Q: The target is a MoaD/ThiS family protein from Nitrospira, possibly one domain of it: MVTIELLGQLQTVDGERDVAVELTAPVSVRQVIQRQGIQLRHLLQLIREKKVLVTINKKIASDDSLVHDGDAIRLVGHDGFGGSGLGPTHS

The starting antibody Fv, numbered sequentially along each chain, is: VH: QVQLVESGGGVVQPGRSLRLSCAASGFTLSKYDMHWVRQAPGKGLEWVAVIDYDGGDTSYIESVKGRFTISRDNSKNTLYLQMNSLRVEDTAVYYCALLLWTRTSSIDNWGQGTLVTVSS VL: DVVMTQSPLSLAVTLGQPASISCRSTQSRLGSNGNKYVNWFQQRPGQSPRRLIYKVSNRDSGVPDRFSGSESGTDFTLKISRVEAEDVGLYYCMQEAQLPYTFGQGTKVEIK

Co-folded model of the target and the binder:
Amino acid sequence: MVTIELLGQLQTVDGERDVAVELTAPVSVRQVIQRQGIQLRHLLQLIREKKVLVTINKKIASDDSLVHDGDAIRLVGHDGFGGSGLGPTHS
Amino acid sequence: QVQLVESGGGVVQPGRSLRLSCAASGFTLSKYDMHWVRQAPGKGLEWVAVIDYDGGDTSYIESVKGRFTISRDNSKNTLYLQMNSLRVEDTAVYYCALLLWTRTSSIDNWGQGTLVTVSS
Amino acid sequence: DVVMTQSPLSLAVTLGQPASISCRSTQSRLGSNGNKYVNWFQQRPGQSPRRLIYKVSNRDSGVPDRFSGSESGTDFTLKISRVEAEDVGLYYCMQEAQLPYTFGQGTKVEIK
Repeated sequence: MVTIELLGQLQTVDGERDVAVELTAPVSVRQVIQRQGIQLRHLLQLIREKKVLVTINKKIASDDSLVHDGDAIRLVGHDGFGGSGLGPTHS
Repeated sequence: QVQLVESGGGVVQPGRSLRLSCAASGFTLSKYDMHWVRQAPGKGLEWVAVIDYDGGDTSYIESVKGRFTISRDNSKNTLYLQMNSLRVEDTAVYYCALLLWTRTSSIDNWGQGTLVTVSS
Repeated sequence: DVVMTQSPLSLAVTLGQPASISCRSTQSRLGSNGNKYVNWFQQRPGQSPRRLIYKVSNRDSGVPDRFSGSESGTDFTLKISRVEAEDVGLYYCMQEAQLPYTFGQGTKVEIK
């Protein structure tokens, strides 16, 4: 089980802040997020634009860092004042 | 009025290429993630690919990875599917689709489909 | 890949009677925090697909309230409370919880 915590103003498509993910093999943080389909897809742009701080097990990481089963991922929005943790499909 | 219109389908031999287009009117394509969904004759629906609203991220079913490329030109309000190295099993009607829902809205729009037939 | 298995594959219903289509997933997690990302689509003969239900039970705009969706564990159900002639066609479930997105194999609904 991998956990993903969304901090700052980041949310799932449903406004939730915690996601649990089953992982069968190590993949990158970006791939973990891509695999969550509609729930997290809106975050991919923010990650590409470096507007999201990524940590794995409380250590600084990146969207290319490998995730292993049991890891705790945190995604923290850098643009906390803008409130843009959601993509343009949330207008 | 909101409309999606696919074009570019036809009959081709295996190994050849086709490019499908999906022209959007009545709304701004650059606001939305877009999908391609296909349906082989007499068969069910199969999701093929998705592209982010800005084109920054794409995803595909495994059987088309490396052969198909989903893309968009937001200045032309148009979605594309470049299909290379076509195989007989790619024979299908191809739909472009806008499949959005949020906490506050939902949008469901499909084109009429364009037929791709791959045969020798 | 998540497999969505529909049952029945074909259904003949008397006009005005209820119909029920089920869809079972191979994955116990199709979302998080009680949210399940399972949709239902209708395809009338000769037409493009149309989404009826998103996220288990939310009707899209313009979808009649005789259509409803529900879940129990890994099972998802589309119900038509009173089948009308216009309801003839193919019905598909679809999951959006994990890429690649996957449809069920479809259920053909006919009037007998």

A: All structures and effects on binding discussed here are computed rather than measured.

Q: What happens in the first step, with VH D54S, VH W101F and VL N35D?

A: Predicted affinity decreases sharply. In the parent sequence, VH Asp54 forms a salt bridge with target Arg48, VH Trp101 rests against target Val13 and Ile38, and VL Asn35 lies against target Asp14. The variant cannot be placed reliably. Losing a charge pair and putting an acid beside Asp14 are plausible causes, but the edits cannot be separated.

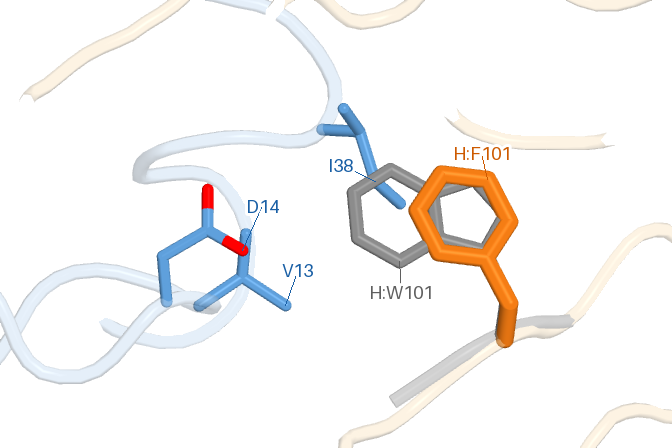
VH W101F overlaid on the parent pose near target Val13, Asp14 and Ile38, with the old side chain gray, the new one orange and target residues blue. These views use one predicted model apiece and draw its polar contacts as dashes; the text follows the consensus of the predictions, so the two can differ.

Q: What about VH T58L, T102L and R103A?

A: The variant is far inferior by the score. Both threonines only graze the target, whereas VH Arg103 hydrogen-bonds to target Gln11 and leans on Asp14. Alanine has neither that reach nor that polarity, though the leucines may share the blame. No dependable pose emerges.

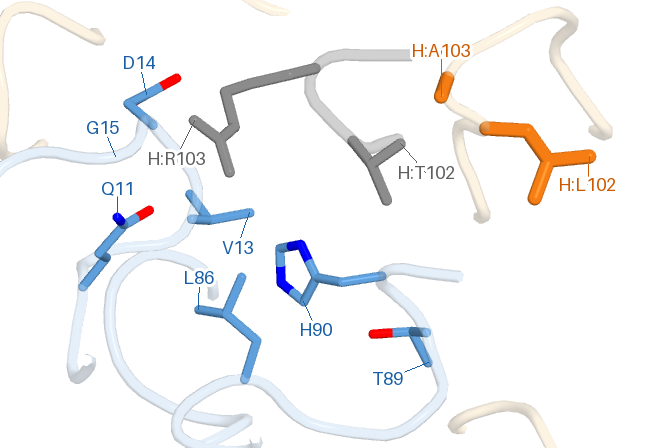
VH R103A and T102L overlaid on the parent pose near target Gln11, Asp14 and His90.

Q: And VL Y37N, E96Y and Y101E?

A: These are expected to reduce affinity greatly. VL Tyr37 sits against target Val13, Asp14, Ile38 and Gln39, hydrogen-bonding to Asp14 and Gln39. VL Glu96 and Tyr101 both bond to the backbone of target Ile38. The new pose is uncertain, but the edits probably disturb the fit around these target loops.

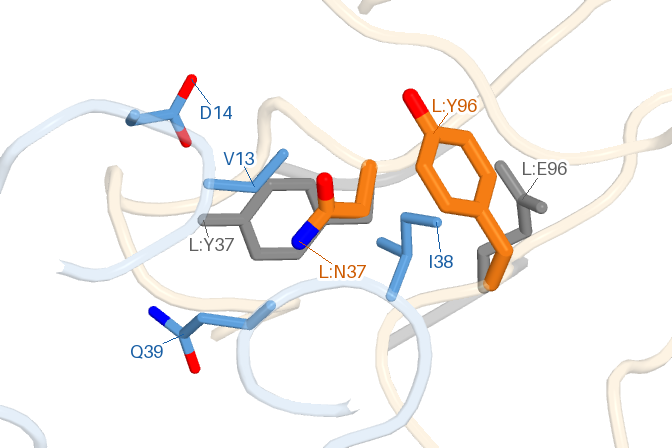
VL Y37N and E96Y overlaid on the parent pose near target Asp14, Ile38 and Gln39.

Q: How does VH G56R fare with VL E96D and Y101F?

A: It underperforms in silico. VH Gly56 lies just within reach of target Arg48, so an arginine there could be repelled. VL Phe101 lacks the hydroxyl for bonding to the target Ile38 backbone, while the backbone bond from VL position 96 need not depend on side-chain length. With no trustworthy pose, these remain inferences.

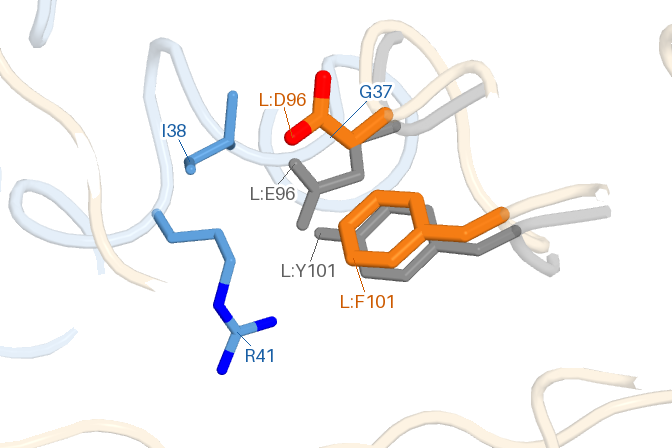
VL E96D and Y101F near target Gly37, Ile38 and Arg41.

Q: Next are VH K31N, VH D54K and VL S32P.

A: Predicted affinity decreases by a wide margin. VH Lys31 only brushes target Pro88, but D54K turns the partner of target Arg48 into a like charge. Proline also cannot supply the hydrogen bond from VL Ser32 to target Gln39. Either could explain why the model finds no convincing placement.

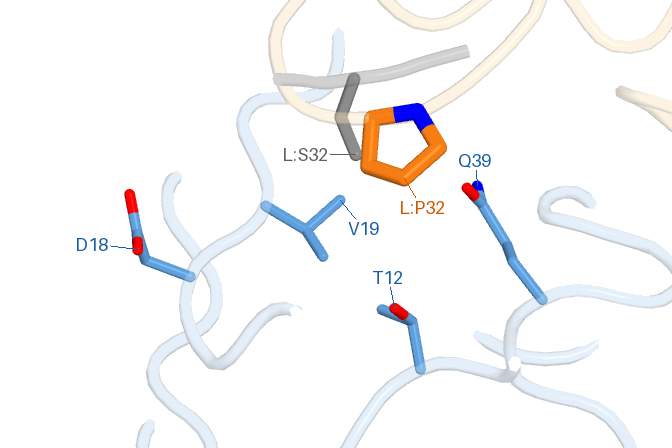
VL S32P near target Asp18, Val19 and Gln39.

Q: What comes of VH R103K with VL R29E and Y101L?

A: This combination badly underperforms in silico. Lysine keeps the charge of VH Arg103 but not the broad guanidinium group facing target Gln11 and Asp14. Leucine lacks the ring and hydroxyl that VL Tyr101 sets against target Gly37 and Ile38. VL Arg29 is peripheral, and the pose is too doubtful to single out a cause.

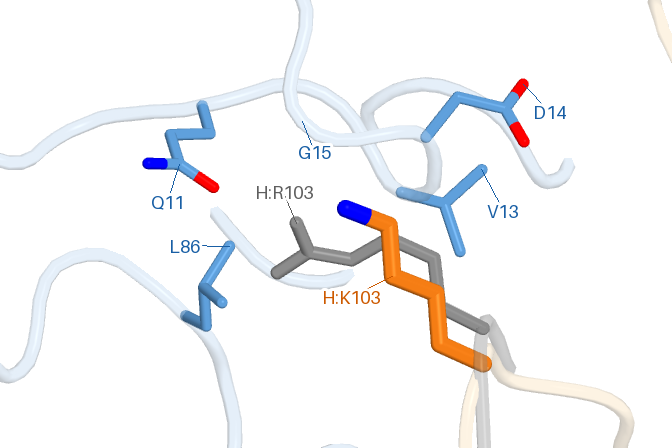
VH R103K overlaid on the parent pose near target Gln11 and Asp14.

Q: What does VL Y37K do alone?

A: It is expected to reduce affinity substantially. Although lysine might seem a natural partner for target Asp14, the complex is no longer modelled with confidence. This isolated edit suggests that the site needs tyrosine's combination of a flat ring, lying against target Val13 and Ile38, and a hydroxyl for Asp14 and Gln39.

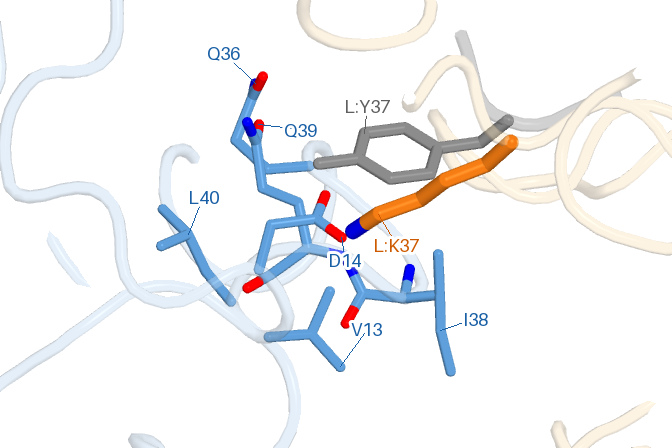
VL Y37K overlaid on the parent pose near target Val13, Asp14, Ile38 and Gln39.

Q: And VH Y53N with VL Y37F and E96F?

A: By the score, the result is much inferior. VH Tyr53 hydrogen-bonds to target Gln45, a role asparagine could fill. VL Phe37 keeps the ring but has no hydroxyl, and VL Phe96 adds bulk beside target Ile38. The placement is unreliable, so no individual effect is clear.

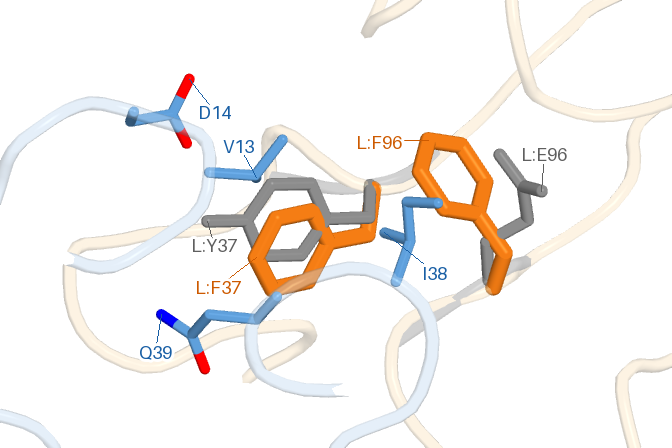
VL Y37F and E96F overlaid on the parent pose near target Asp14, Ile38 and Gln39.

Q: How about VH D33T, VH T102S and VL Y37F?

A: Predicted affinity decreases steeply, with no credible pose. VH Asp33 forms a salt bridge with target Arg41 that neutral threonine cannot replace, and the VL Tyr37 hydroxyl is again missing. T102S looks milder, since VH Thr102 scarcely reaches target His90.

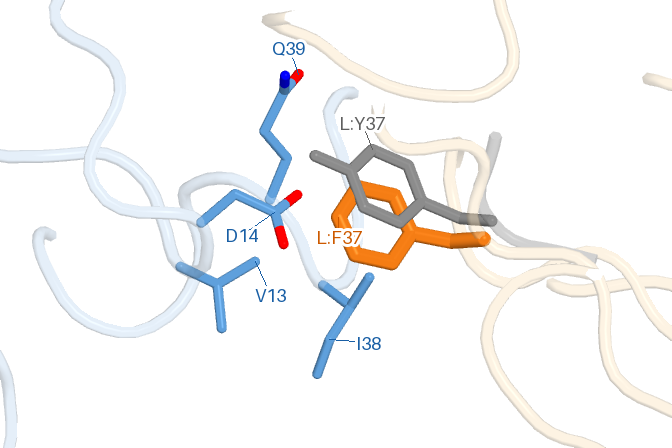
VL Y37F overlaid on the parent pose near target Asp14, Ile38 and Gln39.

Q: The next step combines VL K55H, A97T and L99Q.

A: It falls far short of the parent sequence in silico. VL Lys55 pairs with target Asp14, and a shorter, mostly neutral histidine probably cannot. VL Ala97 skirts target Arg35 to Gly37, while VL Leu99 bonds to Arg35 backbone to backbone. The lost charge is a reasonable suspect, but the variant's contacts are unresolved.

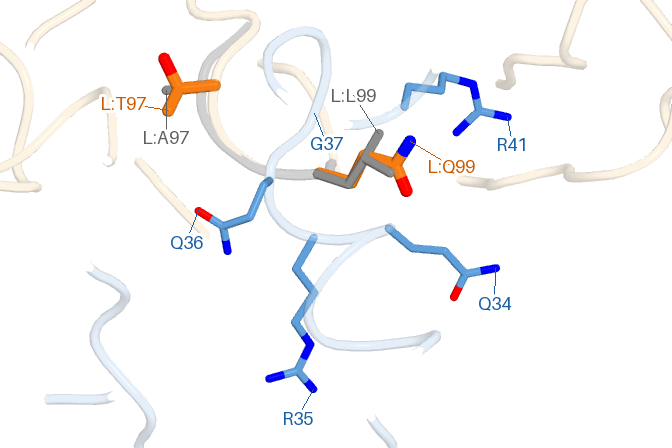
VL L99Q and A97T overlaid on the parent pose near target Arg35, Gln36 and Gly37.

Q: What of VH D57L, VH R103K and VL N35Y?

A: A large decrease in affinity is predicted. VH Asp57 hydrogen-bonds to target Gln34, touches Leu44 and forms a salt bridge with Arg41. Leucine is similar in shape but offers none of that side-chain polarity. The other edits alter neighbours of target Asp14, and no firm pose distinguishes their effects.

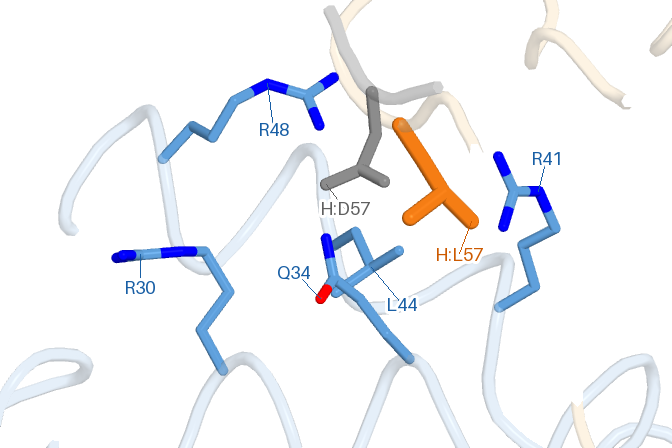
VH D57L overlaid on the parent pose near target Gln34, Arg41 and Leu44.

Q: And VH D52F with VL N35D and Y37F?

A: This set is markedly inferior by the score. VH Asp52 bridges target Arg41 and Arg48, which phenylalanine cannot do. Meanwhile, target Asp14 loses a hydrogen-bond donor and gains an acidic neighbour. Both sides of the interface probably suffer, though the resulting arrangement is uncertain.

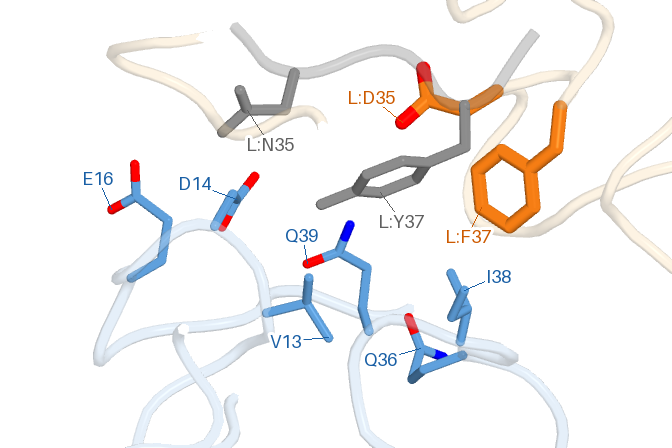
VL Y37F and N35D near target Asp14, Glu16 and Gln39.

Q: What does VH V50I do?

A: Predicted affinity increases greatly, and this becomes the parent sequence. VH Ile50 rests against target Arg41, as valine did. Its extra carbon may fill the space beside the arginine more snugly while sparing the surrounding salt bridges. Elsewhere, VH Tyr53 gains contact with target His90, and VH Leu100 and Thr102 with Pro88. The contacts do not fully explain so large a gain.

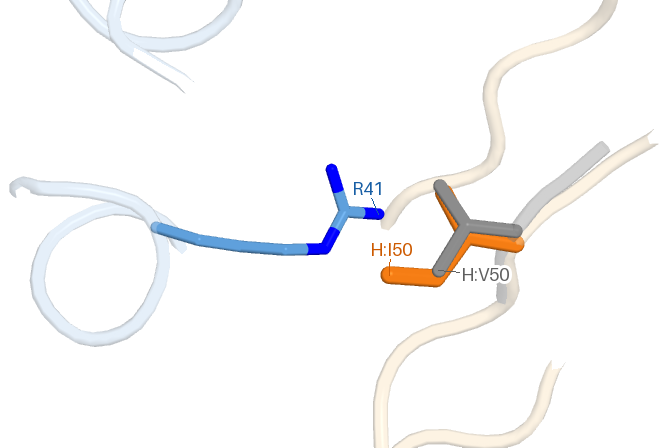
VH V50I beside target Arg41.

Q: On that background, what about VH Y53N, VH T58S and VL E96D?

A: The variant is superior by the score, so all three edits carry forward. VH Asn53 keeps the hydrogen bond to target Gln45 while giving up the ring's contacts with Gln45 and His90, and VH Asp54 now settles against Gln45. VH Ser58 remains marginal, and VL Asp96 preserves the backbone bond to target Ile38. No edit can take sole credit, but Y53N and E96D, both seen in earlier losing combinations, are evidently tolerated here.

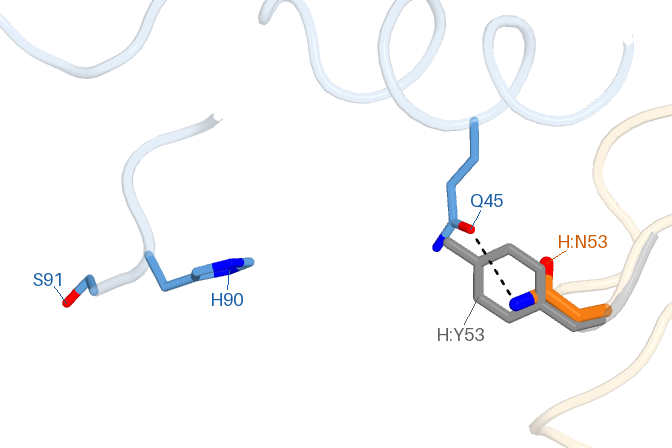
VH Y53N near target Gln45, His90 and Ser91.

Q: What follows from VH L99F, VH L100E and VL G34Y?

A: Together they are expected to enhance affinity, and they join the parent sequence. Neither new VH residue touches the target consistently, and VL Tyr34 only grazes target Glu16. The effect may be indirect, through loop shape. VH Trp101 gains contact with target Asp14, and VL Ser32 and Asn35 now hydrogen-bond to Glu16. In exchange, Ser32 releases target Gln39, and VL Asn33 leaves target Glu16 and Asp18.

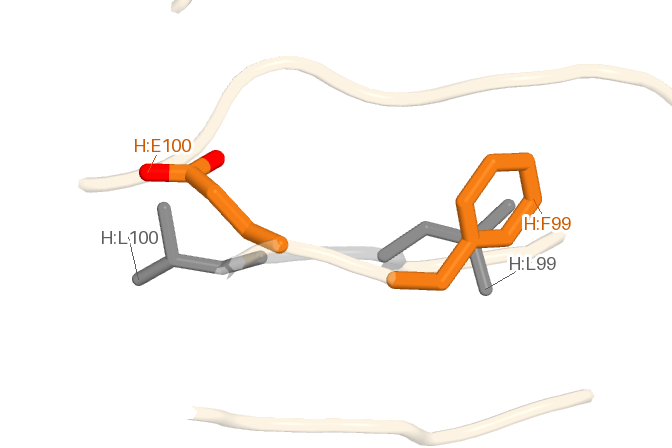
VH L100E and L99F, with no target residue close enough to be drawn.

Q: What about VH W101F by itself?

A: Predicted affinity is essentially unchanged, and the parent sequence keeps tryptophan. VH Phe101 still covers target Val13 and Ile38, though it no longer reaches Asp14. VL Asn35 loses its bond to Asp14 and VH Thr102 leaves Val13, while VL Tyr37 gains contact with Val13 and VL Leu99 with target Arg35. Either aromatic ring seems adequate for this hydrophobic patch.

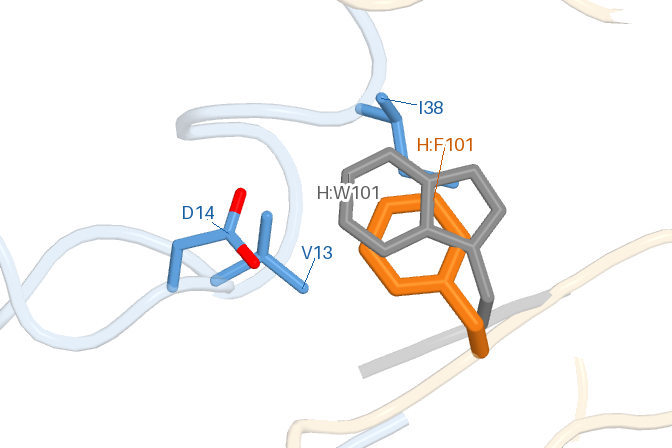
VH W101F near target Val13, Asp14 and Ile38.

Q: And VH I50V, VH D54Q and VL S32Q?

A: They underperform in silico and are not kept. VH Val50 still touches target Arg41, but VH Asp52 loses its salt bridge to that residue and VH Asp57 its backbone bond. Neutral VH Gln54 gives up the salt bridge with target Arg48. VL Gln32 trades the bond to target Glu16 for contacts with Val19 and the Ala20 backbone. A looser hold on the arginines is a likely cause, though no edit is isolated.

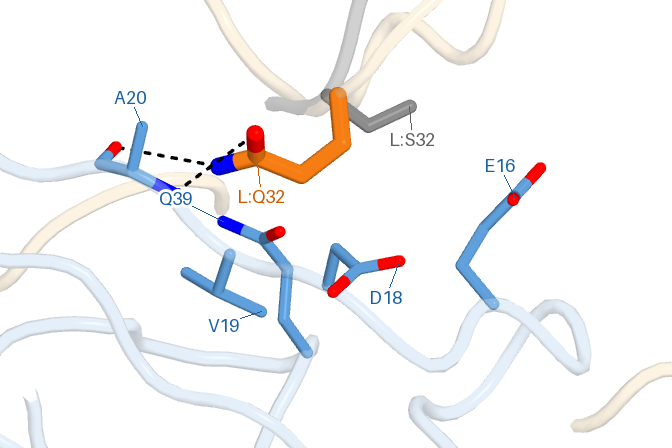
VL S32Q near target Glu16, Val19 and Ala20.

Q: What does VL S32E do alone?

A: It is expected to reduce affinity, so serine stays. The hydrogen bond to target Glu16 disappears, and VL Glu32 finds no lasting partner. The pose shifts, and VL Asn35 loses its hold on target Asp14 and Glu16. Like proline and glutamine, glutamate lacks serine's small hydroxyl, and its charge may also be repelled by this acidic loop.

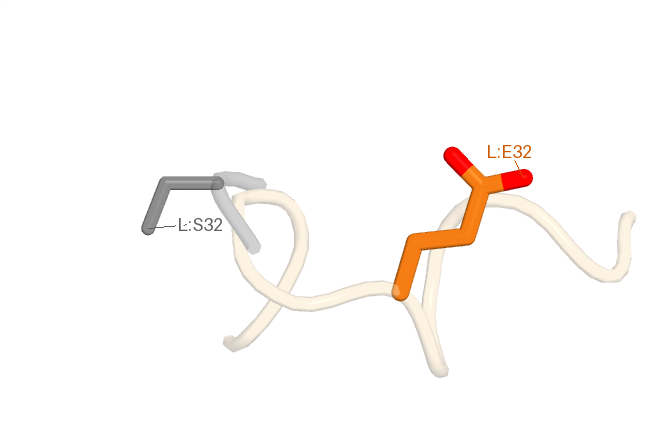
VL S32E with the old binder overlaid on the new pose, where no target residue is close enough to be drawn.

Q: Which design is best overall?

A: The one carrying VH V50I, Y53N, T58S, L99F and L100E with VL G34Y and E96D. It is far superior to the start by the score, and its interface is modelled confidently. Its sequence is: VH: QVQLVESGGGVVQPGRSLRLSCAASGFTLSKYDMHWVRQAPGKGLEWVAIIDNDGGDSSYIESVKGRFTISRDNSKNTLYLQMNSLRVEDTAVYYCALFEWTRTSSIDNWGQGTLVTVSS VL: DVVMTQSPLSLAVTLGQPASISCRSTQSRLGSNYNKYVNWFQQRPGQSPRRLIYKVSNRDSGVPDRFSGSESGTDFTLKISRVEAEDVGLYYCMQDAQLPYTFGQGTKVEIK

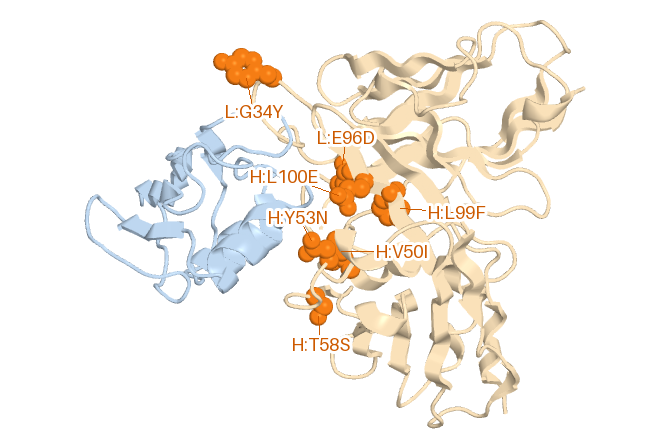
The whole final complex, with the target pale blue, the binder pale orange and side chains that differ from the start as orange spheres.

Q: What does this target want from a binder?

A: The predictions favor acids at VH 33, 52, 54 and 57 around target Arg41 and Arg48, with isoleucine at VH 50 against Arg41 and a hydrogen-bonding residue at VH 53 for Gln45. Target Val13 and Ile38 suit an aromatic ring at VH 101.

Around target Asp14 and Glu16, they favor donors and positive charges: VL Ser32, Asn35, Tyr37 and Lys55, plus VH Arg103, which also reaches target Gln11. VL Asp96, Leu99 and Tyr101 hold the target backbone at Arg35 and Ile38.

They disfavor replacing VL Tyr37, putting acids beside the target's acidic loop, and removing the VH acids. The evidence is firmest at VH 50 and 101 and VL 32 and 37, where single edits isolate the effect; the rest relies on modelled contacts and combined edits.